Designing a minibinder against a DUF3168 domain-containing protein

Next to the end of the target chain sits a phenylalanine, a large, greasy aromatic side chain on a strand that a binder can line up against. Much of the design problem is how to cover that ring while satisfying the polar backbone and the charged arginines around it. The target is a DUF3168 domain-containing protein from Comamonadaceae, and the binder is a minibinder of 75 residues. Structures and outcomes alike are computed here, not measured, so experiments could disagree.

Target sequence: MTPPIFKAVNVPAVQAHLRALRGPLRFYAFGMAPQDVQYPYAVWRTAAGTPGNTLSKRPDHDAGLFQIDVYAKPSQGVDTVRAVAIALRDAIEGHAYVTAWRGESVDPQTKNLHVGFDVSWIVFR
Starting binder sequence: HRRVRVVLEELKITPLPGGRVLLTLRFLVTDLDTGKEEDAYVPVPAPASARSIRRTIRDVARDVAKLGRRVFANQ

Co-folded model of the target and the binder:
Amino acid sequence: MTPPIFKAVNVPAVQAHLRALRGPLRFYAFGMAPQDVQYPYAVWRTAAGTPGNTLSKRPDHDAGLFQIDVYAKPSQGVDTVRAVAIALRDAIEGHAYVTAWRGESVDPQTKNLHVGFDVSWIVFR
Amino acid sequence: HRRVRVVLEELKITPLPGGRVLLTLRFLVTDLDTGKEEDAYVPVPAPASARSIRRTIRDVARDVAKLGRRVFANQ
Repeated sequence: MTPPIFKAVNVPAVQAHLRALRGPLRFYAFGMAPQDVQYPYAVWRTAAGTPGNTLSKRPDHDAGLFQIDVYAKPSQGVDTVRAVAIALRDAIEGHAYVTAWRGESVDPQTKNLHVGFDVSWIVFR
Repeated sequence: HRRVRVVLEELKITPLPGGRVLLTLRFLVTDLDTGKEEDAYVPVPAPASARSIRRTIRDVARDVAKLGRRVFANQ
């Protein structure tokens, strides 16, 4: 079953940044990005410290707190990493509440550019 | 065009580190054109103050209404 976040971001505005002509979308679950990943790419994960308390016994797997992180090479520029993050945020806002914009940073070892943001997924049942 | 009503039906507040709380929200969303109803579930961190909690619930409800209109349109 395709995860809801993956389906939500698989739209033309995101594809323009993250899809090679003959390749899959470069939007990976944590730990699943290939070692030789092409840039830019993005990673999603369940937010650390996800609470154990929920309203009901209904499945928590569909609802949750997610972190999204976008990476670009320095040569691609900060405008690229920001544009990718904005496209992802805009696609996700149709399905979730954006809880935080963590902003831009640079990895001190690789000098890769980074933008991150957090969301709360809205689940209809 | 489509009209919906959003009502908060259940709220749990649990503590989080750093002076925040987790708001575990269930909304009832009603399509006012058809009478169809759907539940919407969302966990949301917020600062632990009454003002911030009220603002967060209001902002989430607005997003729930927006998404609810799309959900009903696809049924």

The phenylalanine is Phe124 of the target. In the starting model the binder's third strand runs beside the target strand that holds it, with backbone hydrogen bonds from Asp39 to the target's Arg125 and from Tyr41 to its Val123. The binder's helix lies across the same region, where Leu67 and Val71 touch Phe124. Each variant below is compared with the best design so far, called the template, and replaces it only if it is predicted to be better. Try guessing each outcome before reading on.

The first variant is Val44Thr/Gly68Ala. Val44, in the binder's third strand, rests on the target's Tyr97, while Gly68, in the helix, only grazes Phe124. Predicted affinity falls, and the template stays as it was. Thr44 trades the Tyr97 contact for a hydrogen bond to the target's Ser120, and Ala68 now sits against Phe124. Meanwhile the binder's Glu10 and Thr24 lose touch with Leu55, and its Leu22 with Pro51. The extra methyl at position 68 may crowd the helix, but this pair alone cannot show which edit matters.

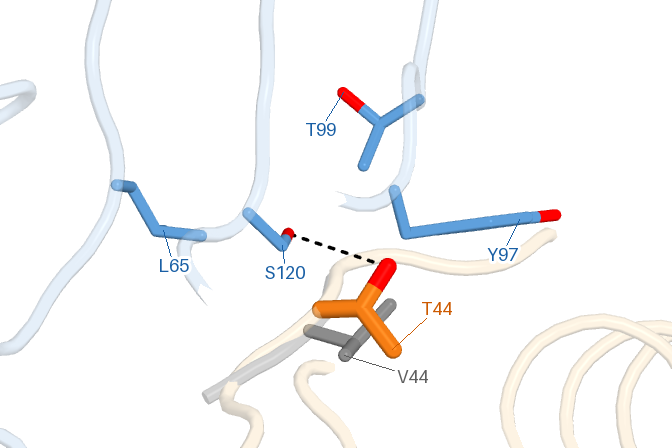
Close-up of Val44Thr in the Val44Thr/Gly68Ala variant, with the old side chain gray, the new one orange, and the target's Leu65, Tyr97, Thr99 and Ser120 blue. The close-ups each come from a single predicted structure, whose polar contacts are dashed; only those that persist from model to model count as bonds in the text.

The next variant carries Val44Thr by itself, again replacing a valine that rests on the target's Tyr97. Predicted affinity is about unchanged, and the template is kept. Thr44 again hydrogen-bonds to Ser120, while the binder's Val42 loses its own contact with that serine. Threonine is close to valine in size but polar, so the new hydrogen bond plausibly makes up for the lost greasy contact. Comparing the two variants points to Gly68Ala, at least alongside Thr44, as the source of the earlier loss.

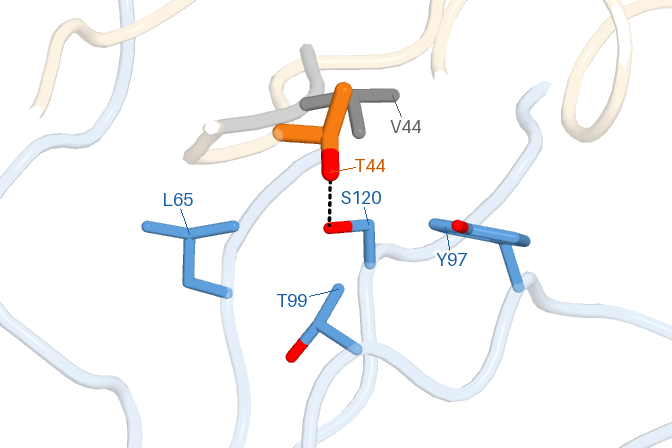
Close-up of Val44Thr as a single edit, with the target's Leu65, Tyr97, Thr99 and Ser120.

Val60Ala/Leu67Arg changes two helix residues. Val60 lies against the target's Tyr97, and Leu67 touches His95, Ile122 and Phe124. The modelled interface deteriorates sharply, so the template stands. Neither new side chain has a trustworthy placement, so its contacts cannot be read. A likely reason is that a long, charged arginine is poorly suited to the greasy surface of Ile122 and Phe124, though Val60Ala may share the blame.

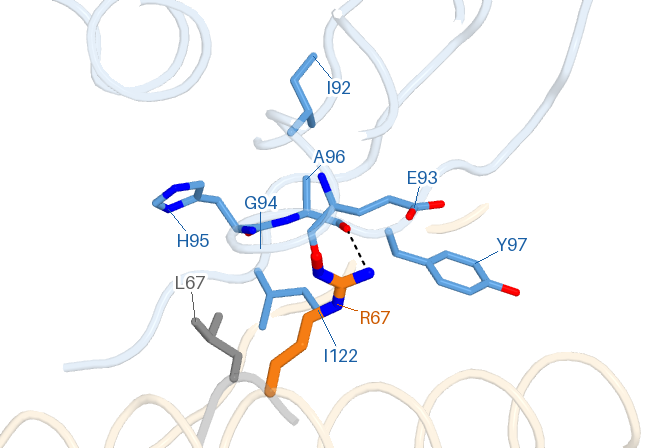
Close-up of Leu67Arg, with the target's Ile92, Glu93, Gly94, His95, Ala96, Tyr97 and Ile122.

In Lys12Arg/Asp39Glu, the first edit is in strand one, where Lys12 just brushes the target's Thr54 and Leu55. The second is in strand three, where the backbone of Asp39 pairs with that of Arg125. The prediction shows no real change, and the template remains. Arg12 finds no lasting partner and Glu39 keeps the backbone pairing, while the binder's Glu10 loses Leu55 and its Tyr41 loses Arg58. Both edits preserve charge, which may be why so little happens.

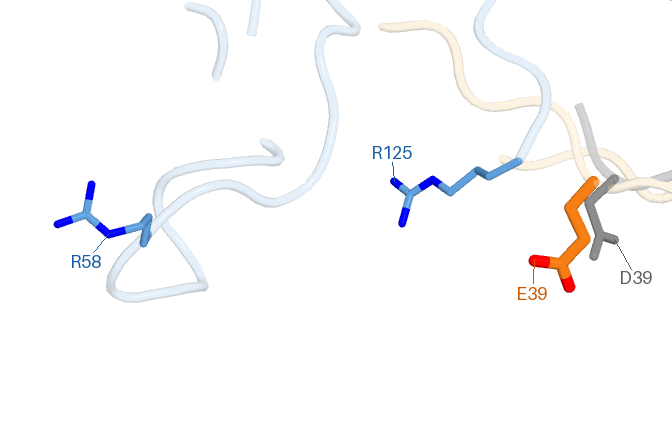
Close-up of Asp39Glu in the Lys12Arg/Asp39Glu variant, with the target's Arg58 and Arg125.

Val64Ile is a single edit in the helix, where Val64 meets the target's Ile122. Predicted affinity falls sharply, and the template is retained. The model gives no reliable position for Ile64, so the contacts do not explain the drop. Isoleucine is only one carbon larger than valine, so one inference is that space here is tight.

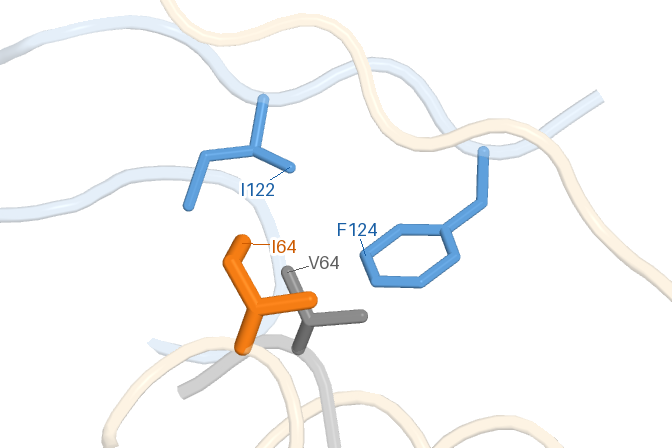
Close-up of Val64Ile, with the target's Ile122 and Phe124.

Arg26Gln/Pro43Tyr pairs a strand-two edit with a strand-three edit. Arg26 barely reaches the target's Leu55. Pro43 rests on Gly64 and Leu65, and its backbone hydrogen-bonds to Ser120. Predicted affinity stays about level, so the template does not change. Gln26 has no lasting contact. Tyr43 keeps the backbone bond, but its side chain now covers Pro51 and Ala63 instead. The large aromatic ring may offset the contacts lost with proline by finding this other greasy patch.

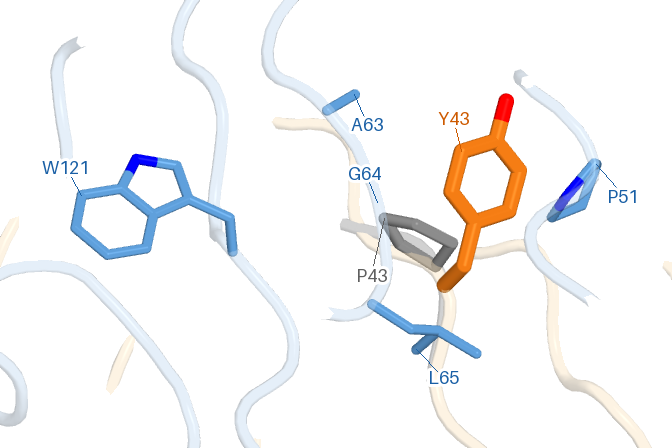
Close-up of Pro43Tyr, with the target's Pro51, Ala63, Gly64, Leu65 and Trp121.

Glu38Gly/Val64Ile combines strand three with the helix. Glu38 lies against the target's Phe124, and Val64 against Ile122. The modelled interface becomes far worse, and the template holds. Neither new residue is placed with confidence. Since Val64Ile alone also brings a large predicted loss, it could account for this one, and the variant says little about glycine at position 38.

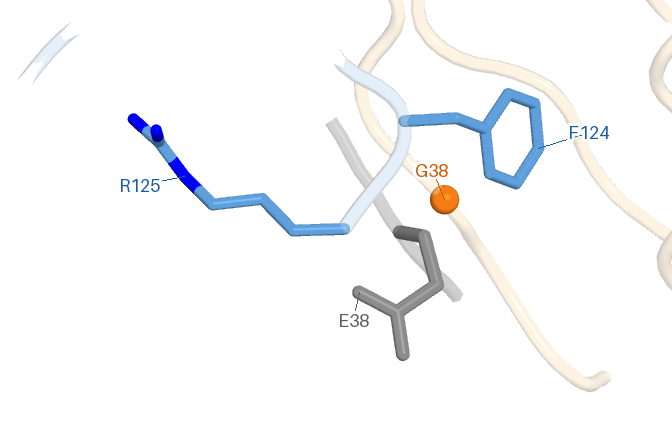
Close-up of Glu38Gly, with the target's Phe124 and Arg125.

Tyr41Asp sits in the middle of strand three. Tyr41 touches the target's Arg58 and Arg125, and its backbone pairs with Val123. Predicted affinity is essentially the same, and the template is unchanged. Asp41 keeps the backbone pairing and forms a salt bridge with Arg125. The binder's Arg26, however, now comes close to that same arginine, like charge to like, and Glu10 loses Leu55. The attraction between opposite charges may compensate for the aromatic surface given up.

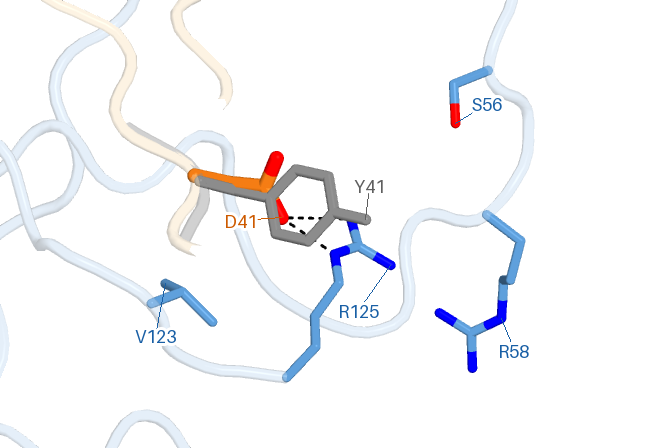
Close-up of Tyr41Asp, with the target's Ser56, Arg58, Val123 and Arg125.

Glu10Ile/Arg26Tyr edits strands one and two near the target's Leu55, which Glu10 rests on and Arg26 only skims. Predicted affinity drops a long way, leaving the template in place. The new side chains have no dependable placement, so the contacts offer no explanation, and the two edits cannot be told apart.

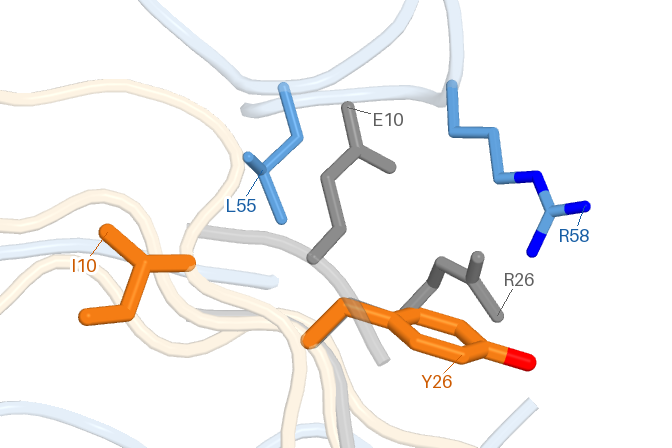
Close-up of Glu10Ile/Arg26Tyr, laid onto the earlier design's pose, with the target's Leu55 and Arg58.

Arg70Asn is in the helix, where the side chain of Arg70 hydrogen-bonds to the backbone of the target's Gly94. The outcome is about even, and the template carries on. Asn70 makes no lasting contact, probably because it is too short to reach. Elsewhere, the binder's Leu67 now touches Gly94, while Glu38 lets go of Phe124.

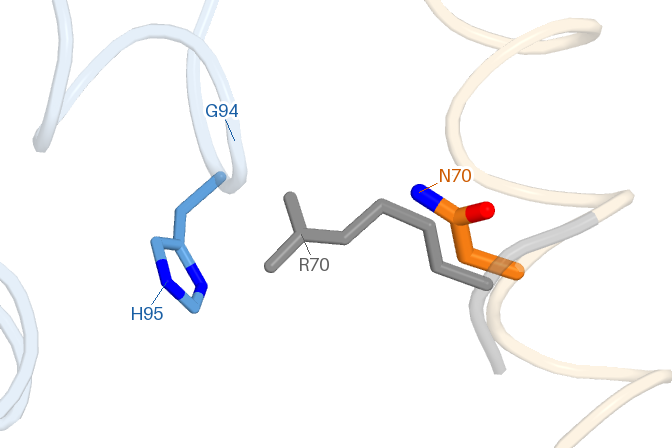
Close-up of Arg70Asn, with the target's Gly94 and His95.

Glu38Asp/Asp39Met changes neighbors in strand three. Glu38 lies against the target's Phe124, and Asp39 pairs through its backbone with Arg125. The modelled interface deteriorates badly, and the template stays. Asp38 still touches Phe124, and its side chain gains a hydrogen bond to the backbone of Arg125. Met39 keeps the backbone pairing. Lost are the contacts of Glu10 with Leu55, Tyr41 with Arg125, and Val42 with Ser120. Methionine removes a negative charge beside a positively charged arginine, which may contribute, though the two edits are not separated.

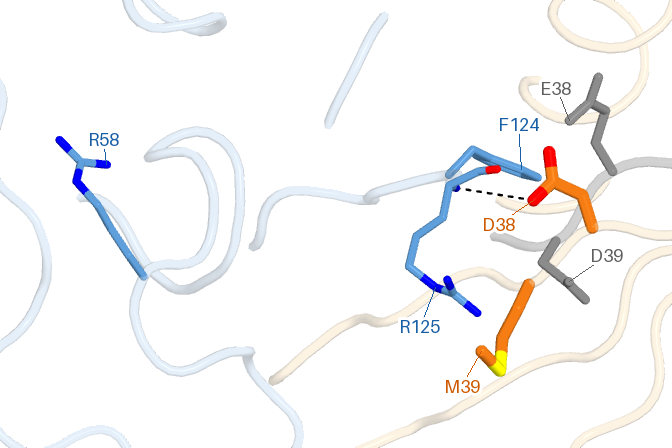
Close-up of Glu38Asp/Asp39Met, with the target's Arg58, Phe124 and Arg125.

Glu10Ile/Thr14Ile places two greasy residues in strand one. Glu10 rests on the target's Leu55, and Thr14 has no lasting contact. Predicted affinity falls, though not drastically, and the template is kept. Ile10 finds no stable partner, and Ile14 merely grazes Thr50. The binder's Val44 gains Ser120, but Leu22 loses Pro51, Thr24 loses Leu55 and Tyr41 loses Arg58. Greasy side chains with so little target surface to cover probably contribute little.

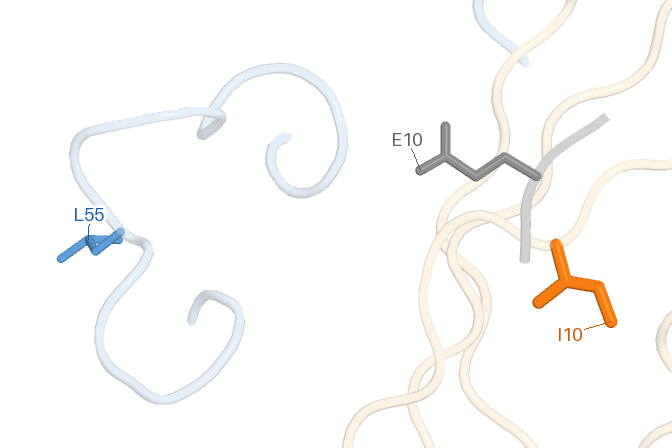
Close-up of Glu10Ile in the Glu10Ile/Thr14Ile variant, with the target's Leu55.

Ala40Leu/Leu67Ser enlarges a strand-three residue that lies on the target's Phe124 and shrinks the helix leucine that touches His95, Ile122 and Phe124. The predicted loss is large, and the template survives. Neither replacement is confidently placed. Serine is small and polar, so it probably gives up greasy contact that Leu67 supplies, but Ala40Leu could be responsible as well.

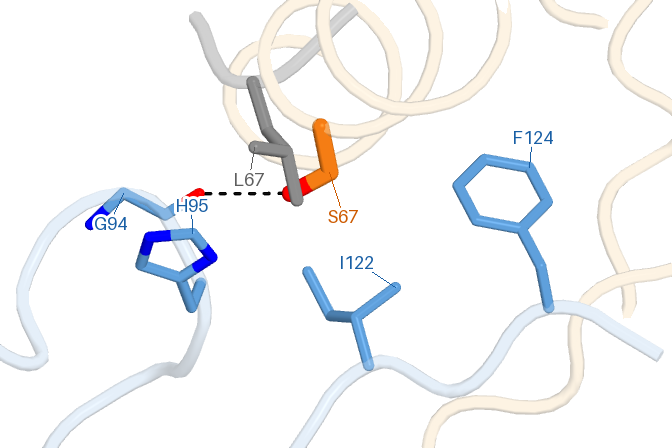
Close-up of Leu67Ser, with the target's Gly94, His95, Ile122 and Phe124.

Leu11Ile is a strand-one edit at a residue with no lasting target contact. Predicted affinity barely moves, and the template is unaltered. Ile11 has no lasting contact either. The two side chains are equally greasy and contain the same number of atoms, so a small effect is unsurprising.

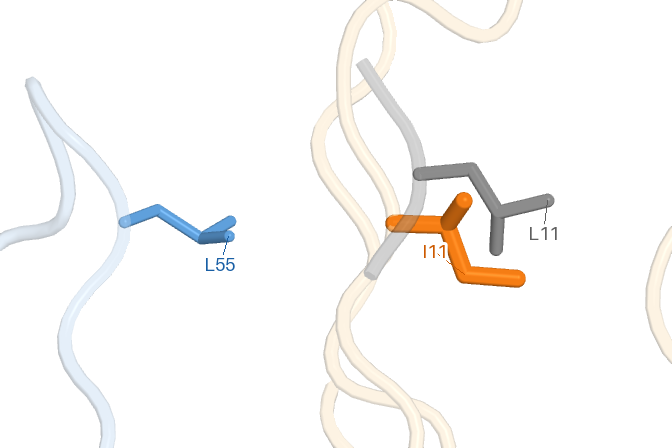
Close-up of Leu11Ile, with the target's Leu55.

Asp39Glu/Asp63Gln joins strand three to the helix. Asp39 pairs through its backbone with the target's Arg125, and Asp63 only skims Ala96, Tyr97 and Ile122. Predicted affinity rises sharply, and this variant becomes the new template, carrying both edits forward. Glu39 keeps its backbone pairing and adds a salt bridge with Arg58. The side chain of Gln63 hydrogen-bonds to the backbone of Glu93 and Ala96 and rests on Tyr97 and Ile122. Val64 gains Phe124 and Leu67 gains Gly94, while Val29 and Glu38 lose Phe124. Gln63, longer than aspartate and uncharged, seems well suited to exposed backbone. Asp39Glu made little difference beside Lys12Arg, which hints that Gln63 matters more, but no variant isolates it.

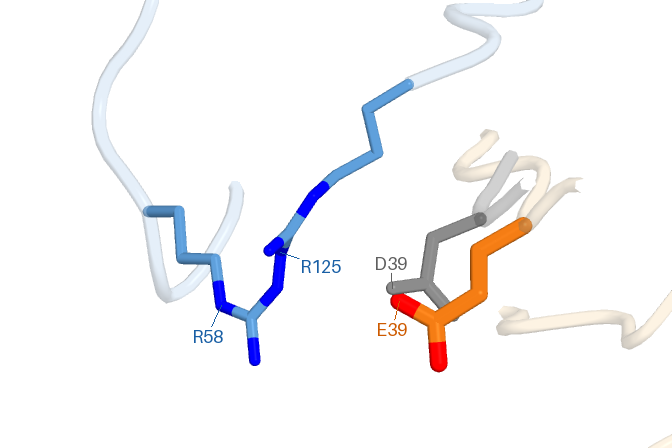
Close-up of Asp39Glu in the Asp39Glu/Asp63Gln variant, with the target's Arg58 and Arg125.

Pro43His is made on that new template. Pro43 rests on the target's Gly64 and Leu65, with its backbone hydrogen-bonded to Ser120. The modelled interface improves, and His43 is carried forward in the template. The backbone bond remains, and the side chain moves to Pro51 and Ala63, while Pro45 loses Leu65 and Val64 loses Phe124. Tyr43 covered the same two residues without a predicted gain, though beside Arg26Gln and on the earlier template, so the contacts alone do not explain the improvement.

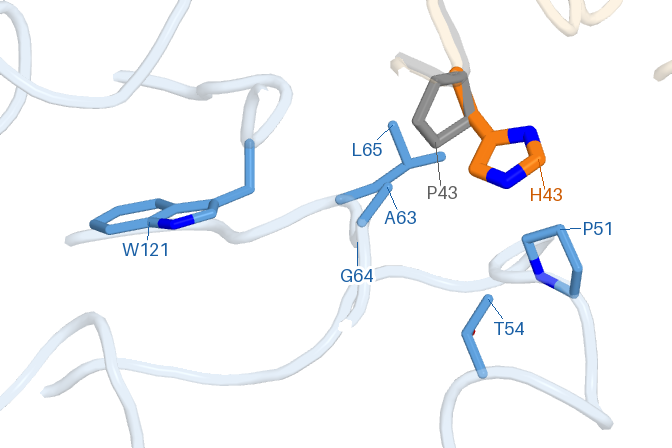
Close-up of Pro43His, with the target's Pro51, Thr54, Ala63, Gly64, Leu65 and Trp121.

The best design overall carries Asp39Glu, Asp63Gln and Pro43His, and its predicted affinity is far above that of the starting design. In its model Glu39 keeps the backbone pairing with Arg125, but the salt bridge with Arg58 no longer appears, so that bridge is weak ground for a lesson.

Final binder sequence: HRRVRVVLEELKITPLPGGRVLLTLRFLVTDLDTGKEEEAYVHVPAPASARSIRRTIRDVARQVAKLGRRVFANQ

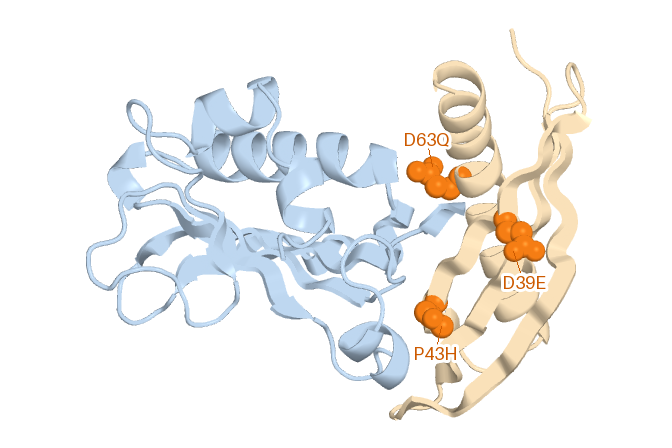
The whole final complex, target pale blue and binder pale orange, with the side chains that differ from the start as orange spheres.

What does this target want from a binder? The predictions favor a strand that pairs with the target's edge through the backbones of residues 39, 41 and 43, and a helix that covers Tyr97, Ile122 and Phe124. At helix position 64 they favor valine, since isoleucine alone is costly. At 67 they favor a greasy leucine: both polar replacements came with large predicted losses, though each had a partner edit. At 63, glutamine looks valuable for reaching the backbone of Glu93 and Ala96, with the caution that it arrived together with Glu39.

On the strand, position 39 appears to accept either acid, while methionine there is suspect but untested alone. Position 43 favors histidine over proline, and tyrosine showed no clear gain. Position 41 tolerates tyrosine or aspartate, and 44 valine or threonine. The helix contact from Arg70 to Gly94 looks dispensable. The predictions advise against alanine at 68, at least beside Thr44, and give no support for isoleucine at position 10, where both variants fared worse in combination. The broad lesson is to match greasy surface with side chains of the right size, and to meet exposed backbone with polar groups that can reach it.